Designing an antibody against a cytochrome b5 domain

The surface this antibody covers is an exposed loop of serine, histidine, proline and glycine, together with the helices beside it, which contribute an arginine on either flank. It belongs to a cytochrome b5 heme-binding domain-containing protein from Actinomycetes. The structures are computed, and every change in binding described here is a prediction, not a measurement.

The target sequence is: MGYTMDQVKANNTSASCWTVIDNNVYNLTNWISSHPGGAGAIRSLCGVDGTSSFKAQHANQSNPASRLSSYLLGPLSR

The starting antibody Fv is: VH: QVQLVQSGAEVKKPGSSVKVSCKASGGSSFSSDTTISWVRQAPGQGLEWMGGILVGDGETNYAQKFQGRVTITADESTSTAYMELSSLRSEDTAVYYCARSLGITAMDVWGQGTTVTVSS VL: DIQMTQSPSSVSTSVGDRVTITCRASQDIDDFLAWYQQKPGKAPKLLIYDADKLQSGVPSRFSGSGSGTDFTLTISTLQPEDFATYYCQQSHKSPFTFGGGTKVDIK

Here is the predicted structure of the unmutated complex.
């Protein structure tokens, strides 16, 4: 039922971008093109556990992230 | 087929504000993933990005140069974006463009431009 | 802010020539680089996105290359309608800065 870290690592490009935030897996591919702070912020999360980077970037957002929930795939399985 | 139609030319005095509208037409509308950017061009000069907005949640980002003078808003239900520039000065005389990005980071649809002239 | 340096600032050239325009970013922008064409009195038009991807409806004589900091727009066989000013823009990190432009004129 969950997603593995190997599956996340396999999706490490701007064309297919998955990340982990707080043990949940997200498909961020469509957010890369729409991120107001720039595509680079999302690209850096692709294929890795992006929890700490996302939370650091979140502090700079005026309207954090019900958007993250729209990209949820499911829980990370260990 | 997608068009962005901007409001008409404005002549403004220094110290005043201007608000330019940008409406999607031609059988298309803003989606929540649409980004609208505002880009200006002073006479004889290059393109200058001012800021942008993600339509779905209203998140904005502005170039620091505009020092809190710019406000960008969007209304998804009317497919209209707005840019307001306050405390106008003569160097704000320019053509102001809106442009959208959807599915790619680049701006693939541009408005026709709105000339704003600031003079006493 | 990421500075985008275009060169040359202008070029005089003839129909049929190959034209090469470069754009250098002050820091790594991956491939988040677009090229626009602008004719006098008109809005810019997107030519190339993500460094090397041709926008729909744009003639194949236009091509883009590069990644990281150094990018190139090439017009393989210049046509009369290609005399215009060309701008690069990065979308890696806000503010999404443009290059200074390159004017392509008739020789």
């Amino acid at each position: 039922m969950g997603y593995t870290m190997d599956q996340v690592k396999a999706n490490n490009t701007s064309a297919s971008c998955w990340t982990v935030i707080d043990n949940n897996v997200y498909n961020l591919t469509n957010w890369i093109s729409s991120h107001p702070g720039g595509a680079g912020a999302i690209r850096s999360l692709c294929g890795v556990d992006g929890t700490s980077s996302f939370k650091a970037q979140h502090a700079n957002q005026s309207n954090p992230a019900s958007r993250l929930s729209s990209y949820l795939l499911g829980p990370l399985s260990r | 087929q997608v068009q962005l139609v901007q409001s008409g030319a404005e002549v403004k005095k220094p110290g005043s504000s201007v608000k330019v509208s940008c409406k999607a037409s031609g059988g298309s509308s803003f989606s929540s993933d649409t980004t609208i950017s505002w880009v200006r061009q002073a006479p004889g000069q290059g393109l200058e990005w001012m800021g942008g907005i993600l339509v779905g949640d209203g998140e904005t980002n502005y170039a620091q140069k505009f020092q809190g003078r710019v406000t960008i808003t969007a209304d998804e239900s009317t497919s209209t974006a707005y840019m307001e520039l306050s405390s106008l000065r003569s160097e704000d005389t320019a053509v102001y463009y809106c442009a959208r990005s959807l599915g790619i980071t680049a701006m693939d649809v541009w408005g026709q431009g709105t000339t704003v002239t600031v003079s006493s | 802010d990421i500075q985008m340096t275009q060169s040359p600032s202008s070029v005089s050239t003839s129909v049929g020539d190959r034209v090469t325009i470069t754009c250098r970013a002050s820091q790594d922008i991956d491939d988040f680089l677009a090229w626009y064409q602008q004719k006098p009195g008109k809005a810019p038009k997107l030519l190339i996105y993500d460094a090397d991807k041709l926008q729909s409806g744009v003639p194949s004589r236009f091509s883009g290359s590069g990644s990281g900091t150094d990018f190139t727009l090439t017009i393989s066989t210049l046509q009369p309608e290609d005399f215009a000013t060309y701008y690069c823009q990065q979308s890696h990190k806000s503010p999404f800065t443009f290059g200074g432009g390159t004017k392509v004129d008739i020789k």

Numbering runs sequentially along each chain, and residues not marked heavy-chain or light-chain are the target's. At the start, light-chain Ser91, His92 and Ser94 in CDR-L3 make backbone-to-backbone hydrogen bonds with Gly37, Ala39 and Gly40. Light-chain Phe32 lies against Ser14, Ile32, Ala39 and Arg43, while CDR-H2 reaches Pro36 and Arg67, and CDR-H3 meets Ser33. Each step is made on the best design so far and compared with it.

The first step changes heavy-chain threonine 35 to isoleucine, heavy-chain glycine 103 to glutamine and light-chain histidine 92 to tryptophan, and together they are predicted to improve binding. In CDR-H1, the isoleucine rests on Ser34, which threonine only grazed. Position 103 in CDR-H3 stays at the fringe of Ser33. The tryptophan keeps the backbone bonds to Ala39 and Gly40 and extends to Arg43, which also gains a salt bridge with light-chain Asp30. Credit cannot yet be divided, and all three substitutions are carried forward.

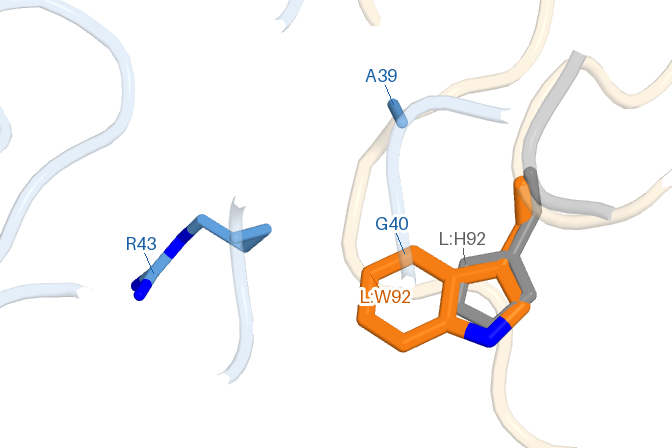
Light-chain histidine 92 to tryptophan beside Ala39, Gly40 and Arg43, with the old side chain gray, the new one orange and the target's residues blue. Dashes in these pictures mark polar contacts in a single prediction; only those that persist from model to model count as bonds in the text.

Changing light-chain aspartate 30 to isoleucine, in CDR-L1, leaves predicted affinity about the same. The salt bridge with Arg43 gives way to a nonpolar contact with the same residue. An exposed ion pair competes with water, so the two may be worth similar amounts. Aspartate stays.

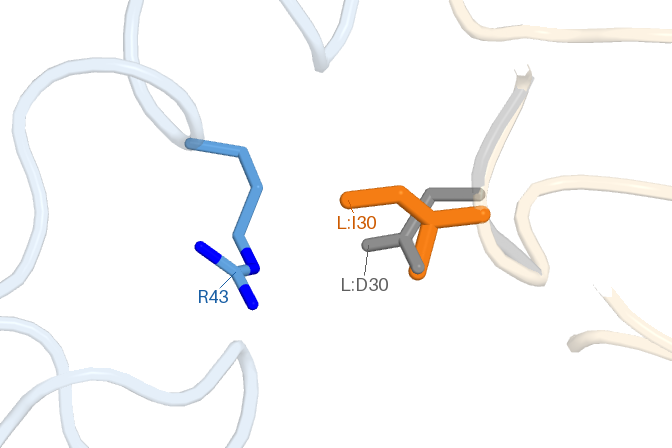
Light-chain aspartate 30 to isoleucine, with Arg43.

With light-chain phenylalanine 32 to leucine, also in CDR-L1, predicted affinity falls sharply. The ring spans Ile32, Ala39 and Arg43, whereas leucine reaches only Ala39. Heavy-chain Thr105 picks up Ile32, evidently without compensating. Hydrophobic character alone seems insufficient here, and phenylalanine is kept.

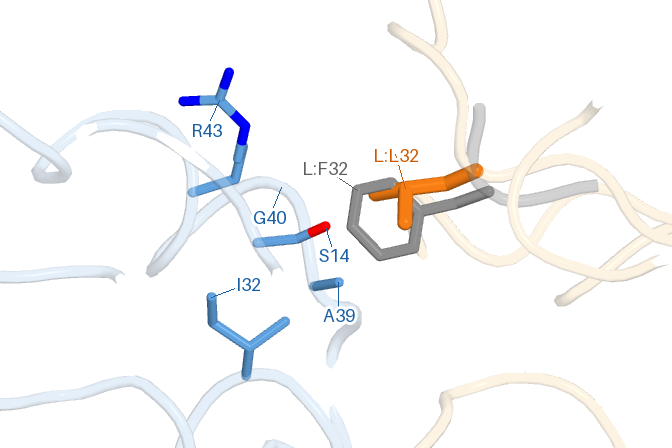
Light-chain phenylalanine 32 to leucine, among Ser14, Ile32, Ala39, Gly40 and Arg43.

Next, heavy-chain leucine 54 to tyrosine, in CDR-H2, is predicted to improve binding. Leucine at this stage touches Ser34 and Pro36; tyrosine holds both and adds Arg67, while heavy-chain Ile35 now meets Pro36 too. Aromatic faces pair well with proline rings and arginine side chains, which may account for the gain. This becomes the best design so far.

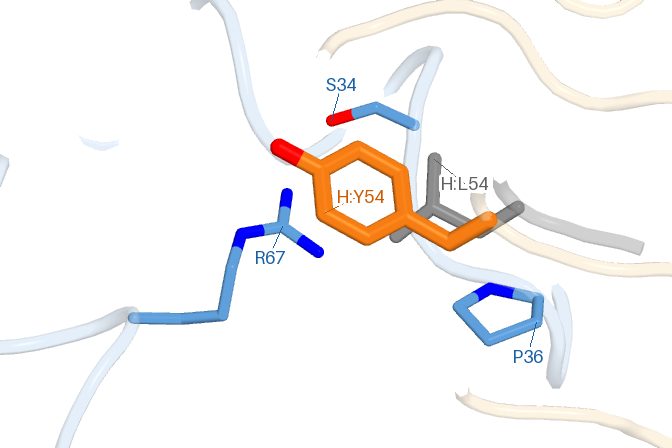
Heavy-chain leucine 54 to tyrosine, with Ser34, Pro36 and Arg67.

Heavy-chain asparagine 61 to lysine makes no appreciable difference to predicted binding. Both side chains sit against Pro36 and Gly37 from CDR-H2, and neither of those offers a charged partner for lysine. The asparagine remains.

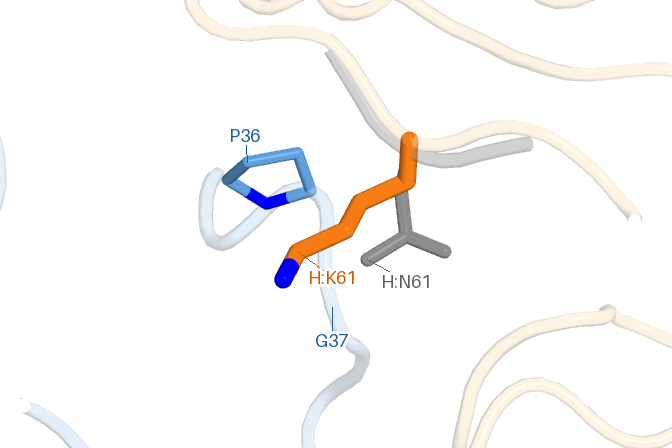
Heavy-chain asparagine 61 to lysine, next to Pro36 and Gly37.

The substitution of heavy-chain threonine 105 to valine, in CDR-H3, is predicted to impair binding. Valine has nearly the same shape and still lies against Ser33, so the contacts do not explain the loss. A hydroxyl may suit this polar spot better than a methyl group, and threonine is retained.

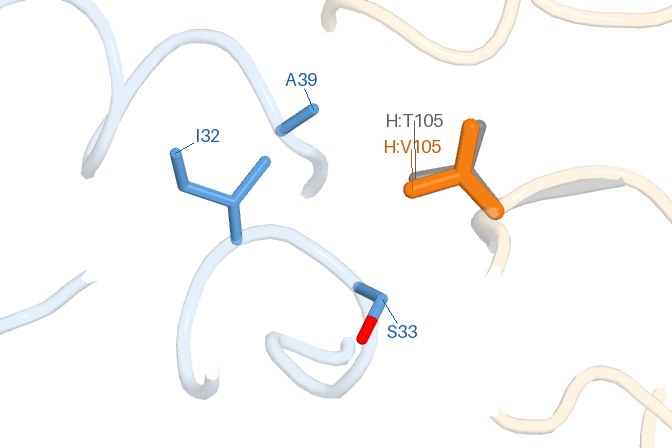
Heavy-chain threonine 105 to valine, near Ile32, Ser33 and Ala39.

Returning heavy-chain isoleucine 35 to threonine lowers predicted affinity. Isoleucine covers Ser34 and Pro36, but threonine only brushes Ser34, and heavy-chain Tyr54 loses Pro36 as well. A new hydrogen bond from heavy-chain Asn61 to the Pro36 backbone does not make up the difference. Isoleucine therefore contributes in its own right, probably by completing the nonpolar cover over the proline, and it stays.

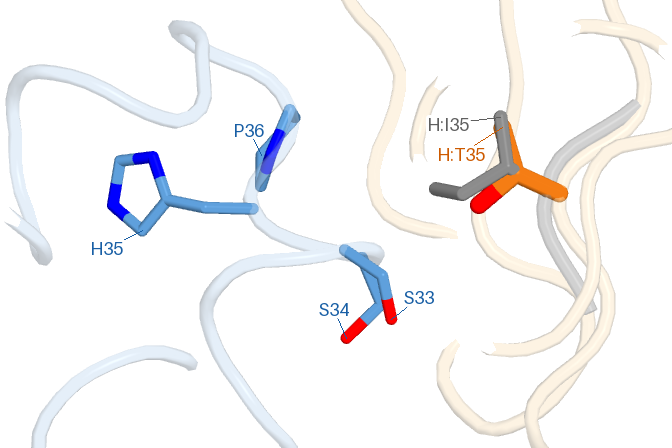
Heavy-chain isoleucine 35 to threonine, alongside Ser33, Ser34, His35 and Pro36.

When the step returns light-chain tryptophan 92 to histidine, predicted affinity falls steeply. The backbone bonds survive, but the smaller ring no longer reaches Arg43, and the salt bridge from light-chain Asp30 disappears. Since that bridge was replaceable earlier, the likelier cause is the loss of the broad indole against the arginine. Tryptophan is kept.

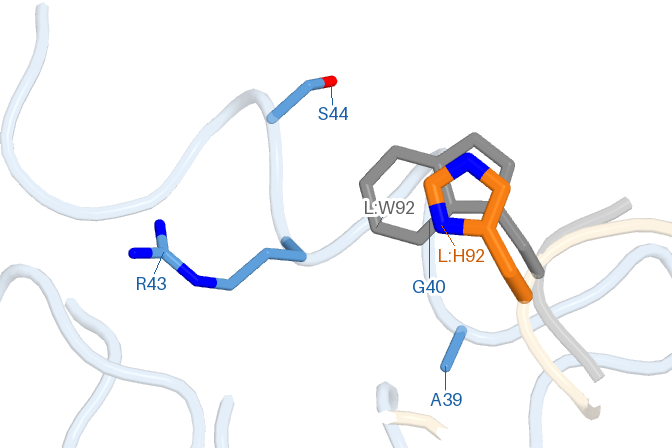
Light-chain tryptophan 92 to histidine, with Ala39, Gly40, Arg43 and Ser44.

Heavy-chain isoleucine 104 to serine leaves predicted binding essentially unchanged. This CDR-H3 position only skims Ser33 with either residue, so there is apparently little to gain or lose. The design keeps isoleucine.

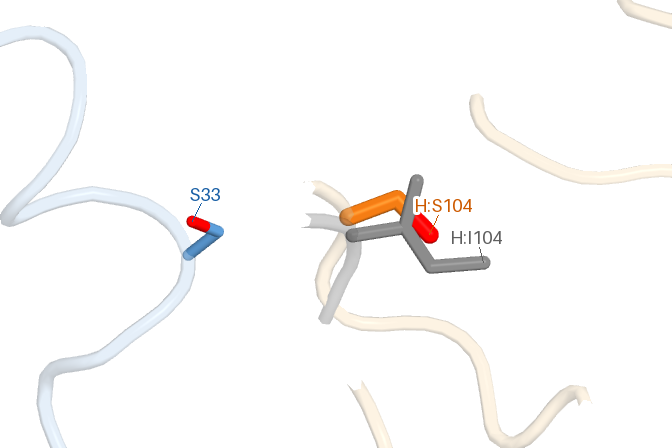
Heavy-chain isoleucine 104 to serine, near Ser33.

Taking light-chain phenylalanine 32 to tryptophan is predicted to impair binding severely. The larger ring still touches Ile32 and Ala39 but loses Arg43, which also parts from light-chain Asp30. As with leucine, the arginine contact is gone, suggesting that this site needs a particular shape as well as an aromatic surface. Phenylalanine stays.

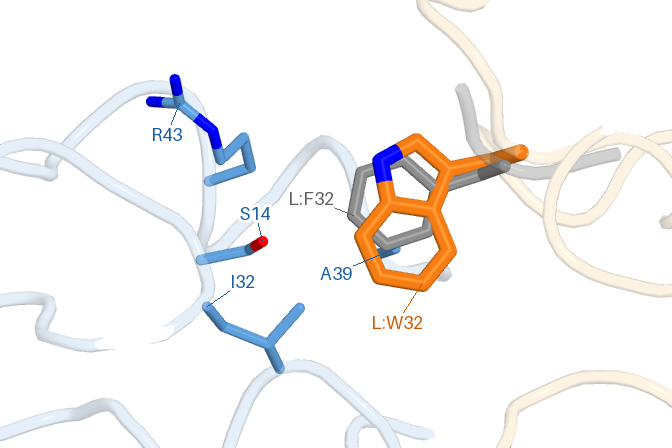
Light-chain phenylalanine 32 to tryptophan, among Ser14, Ile32, Ala39 and Arg43.

With light-chain phenylalanine 96 to methionine, in CDR-L3, predicted affinity rises. Methionine keeps Gly37 and Gly38 and gives up Pro36, so added contact is not the explanation. Glycines leave their backbone exposed, and a flexible side chain may settle against it more comfortably than a rigid ring. The methionine joins the best design so far.

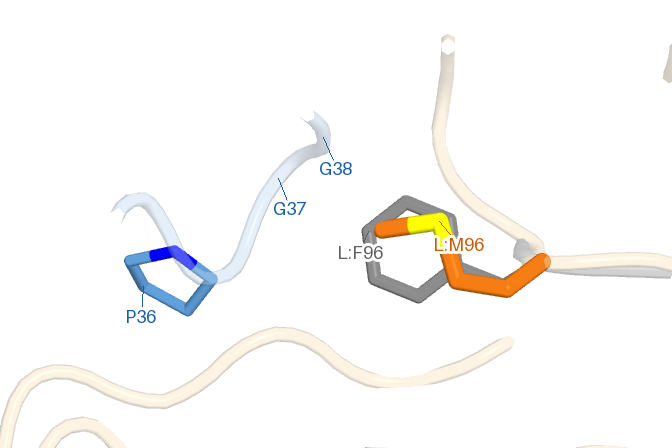
Light-chain phenylalanine 96 to methionine, against Pro36, Gly37 and Gly38.

The next step combines heavy-chain asparagine 61 to leucine, light-chain phenylalanine 32 to asparagine and light-chain tryptophan 92 to tyrosine, and predicted affinity falls a long way. The complex cannot be modelled reliably, so there are no new contacts to read. Both rings that lay against Arg43 have been replaced, a plausible cause, but no single substitution can be blamed. None is adopted.

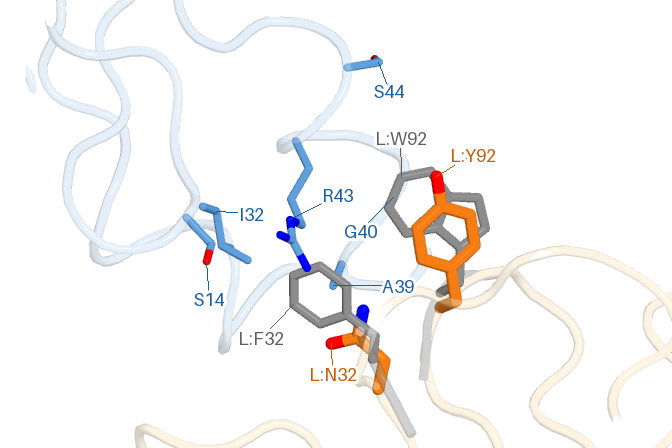
Light-chain tryptophan 92 to tyrosine and phenylalanine 32 to asparagine, with Ser14, Ile32, Ala39, Gly40, Arg43 and Ser44.

Heavy-chain tyrosine 54 to histidine is predicted to impair binding greatly. Histidine still touches Ser34, Pro36 and Arg67, even adding a hydrogen bond to the arginine, and heavy-chain Asp57 forms a salt bridge there too. The contacts give no account of this result. Perhaps the smaller, more polar ring buries less nonpolar surface. Tyrosine remains.

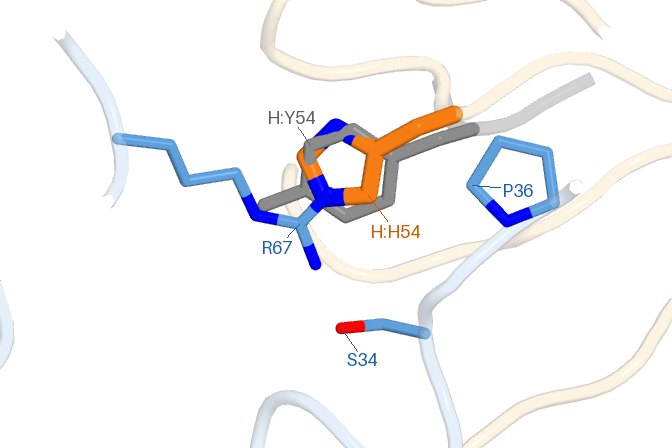
Heavy-chain tyrosine 54 to histidine, with Ser34, Pro36 and Arg67.

Reverting heavy-chain glutamine 103 to glycine has little effect on predicted affinity. Neither residue does more than graze Ser33. The glutamine stays, but it appears to have been a passenger in the first step, whose gain is better assigned to heavy-chain Ile35 and light-chain Trp92.

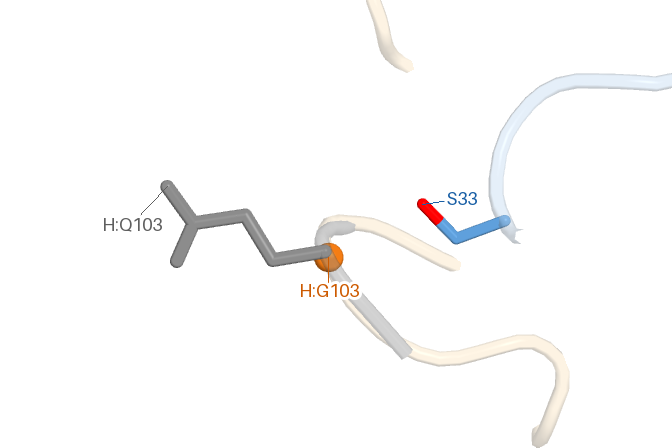
Heavy-chain glutamine 103 to glycine, near Ser33.

For light-chain phenylalanine 32 to arginine, predicted affinity falls heavily. Only Ala39 remains in contact, and Arg43 loses its bridge to light-chain Asp30, perhaps repelled by the new positive charge. The interface also shifts: heavy-chain Ile35 trades Pro36 for the target's His35, heavy-chain Asp57 gains a backbone hydrogen bond with Asn63, and light-chain Trp92 leans on Ala39. These additions do not recover the loss, and phenylalanine is retained.

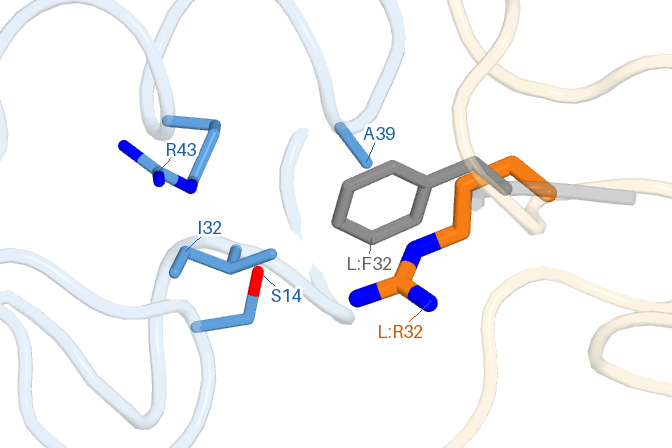
Light-chain phenylalanine 32 to arginine, among Ser14, Ile32, Ala39 and Arg43.

Changing heavy-chain asparagine 61 to glutamate leaves predicted binding about level. Contact with Pro36 and Gly37 persists, as it did with lysine. The position seems indifferent to charge of either sign, and asparagine is kept.

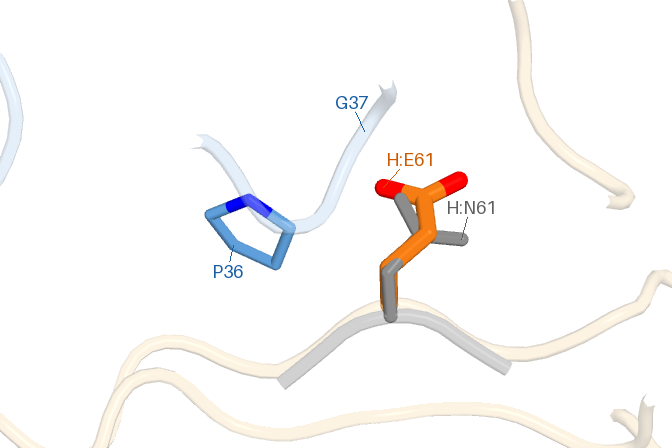
Heavy-chain asparagine 61 to glutamate, next to Pro36 and Gly37.

Together, heavy-chain tyrosine 54 to aspartate, heavy-chain aspartate 57 to tryptophan and light-chain aspartate 30 to tryptophan are predicted to impair binding badly. The new aspartate keeps Pro36 and pairs with Arg67 but loses Ser34. Heavy-chain Trp57, in CDR-H2, spreads over Ser66, Arg67 and Ser70 and makes a backbone hydrogen bond with Asn63, where aspartate had only glancing contacts. Light-chain Trp30 gives up the Arg43 bridge and finds no stable partner. Losing the tyrosine is a reasonable suspect, given the histidine result, but the effects cannot be separated. All three are discarded.

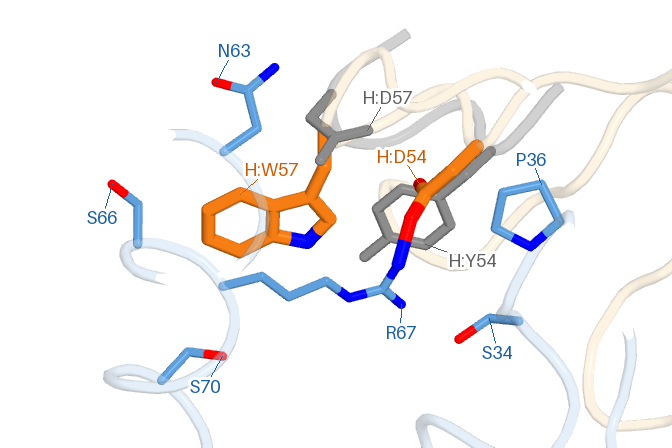
Heavy-chain tyrosine 54 to aspartate and aspartate 57 to tryptophan, with Ser34, Pro36, Asn63, Ser66, Arg67 and Ser70.

With heavy-chain isoleucine 35 to glutamine, heavy-chain glutamate 59 to isoleucine and light-chain tryptophan 92 to asparagine, predicted affinity falls drastically. No dependable binding arrangement emerges. The two heavy-chain residues had rested on Pro36 and the tryptophan on Gly40 and Arg43, so both sides of the interface are probably disturbed. Individual shares are unknown, and none of these substitutions is kept.

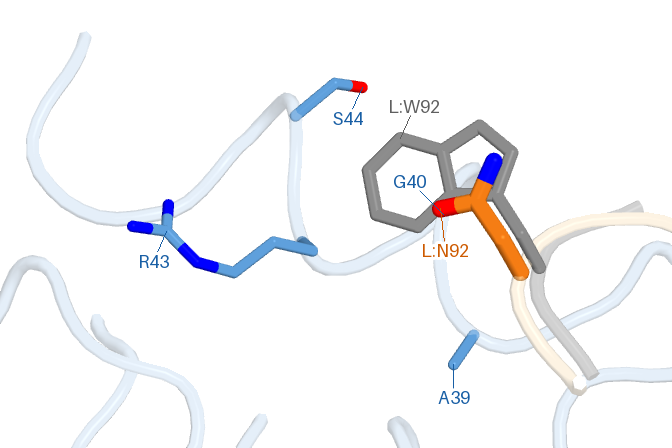
Light-chain tryptophan 92 to asparagine, with Ala39, Gly40, Arg43 and Ser44.

The best design overall is the one reached with light-chain Met96, which also carries light-chain Trp92 and heavy-chain Ile35, Tyr54 and Gln103. Its predicted binding is far better than that of the starting antibody, and its interface is modelled with confidence.

The final sequence is: VH: QVQLVQSGAEVKKPGSSVKVSCKASGGSSFSSDTIISWVRQAPGQGLEWMGGIYVGDGETNYAQKFQGRVTITADESTSTAYMELSSLRSEDTAVYYCARSLQITAMDVWGQGTTVTVSS VL: DIQMTQSPSSVSTSVGDRVTITCRASQDIDDFLAWYQQKPGKAPKLLIYDADKLQSGVPSRFSGSGSGTDFTLTISTLQPEDFATYYCQQSWKSPMTFGGGTKVDIK

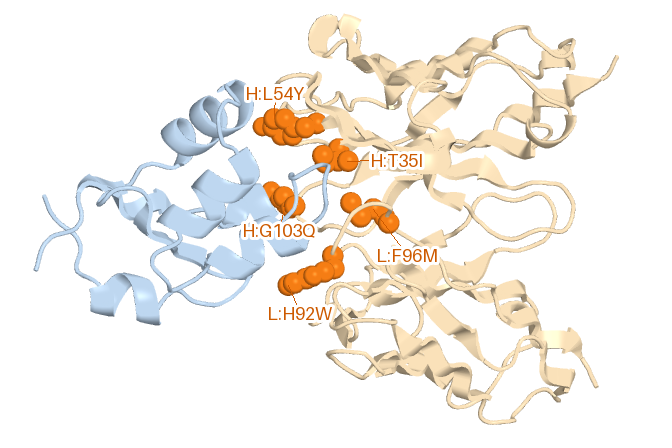
The whole final complex, with the target pale blue, the antibody pale orange and the side chains that differ from the start as orange spheres.

For this target, the predictions favor a binder that follows the backbone from Gly37 to Gly40 with CDR-L3 hydrogen bonds and sets aromatic rings against the flanking arginines. At Arg43, that means phenylalanine at light-chain 32 and tryptophan at light-chain 92. On the other side, they favor tyrosine at heavy-chain 54, spanning Ser34, Pro36 and Arg67, with nonpolar isoleucine at heavy-chain 35 beside it. Flexible methionine at light-chain 96 suits the glycines, and threonine is preferred to valine at heavy-chain 105, next to Ser33.

Light-chain 30 and heavy-chain 61, 103 and 104 tolerate the single substitutions tried. The predictions argue against leucine, tryptophan or arginine at light-chain 32, and against shrinking the rings at light-chain 92 or heavy-chain 54 to smaller, more polar side chains, even where that brings an extra hydrogen bond or salt bridge.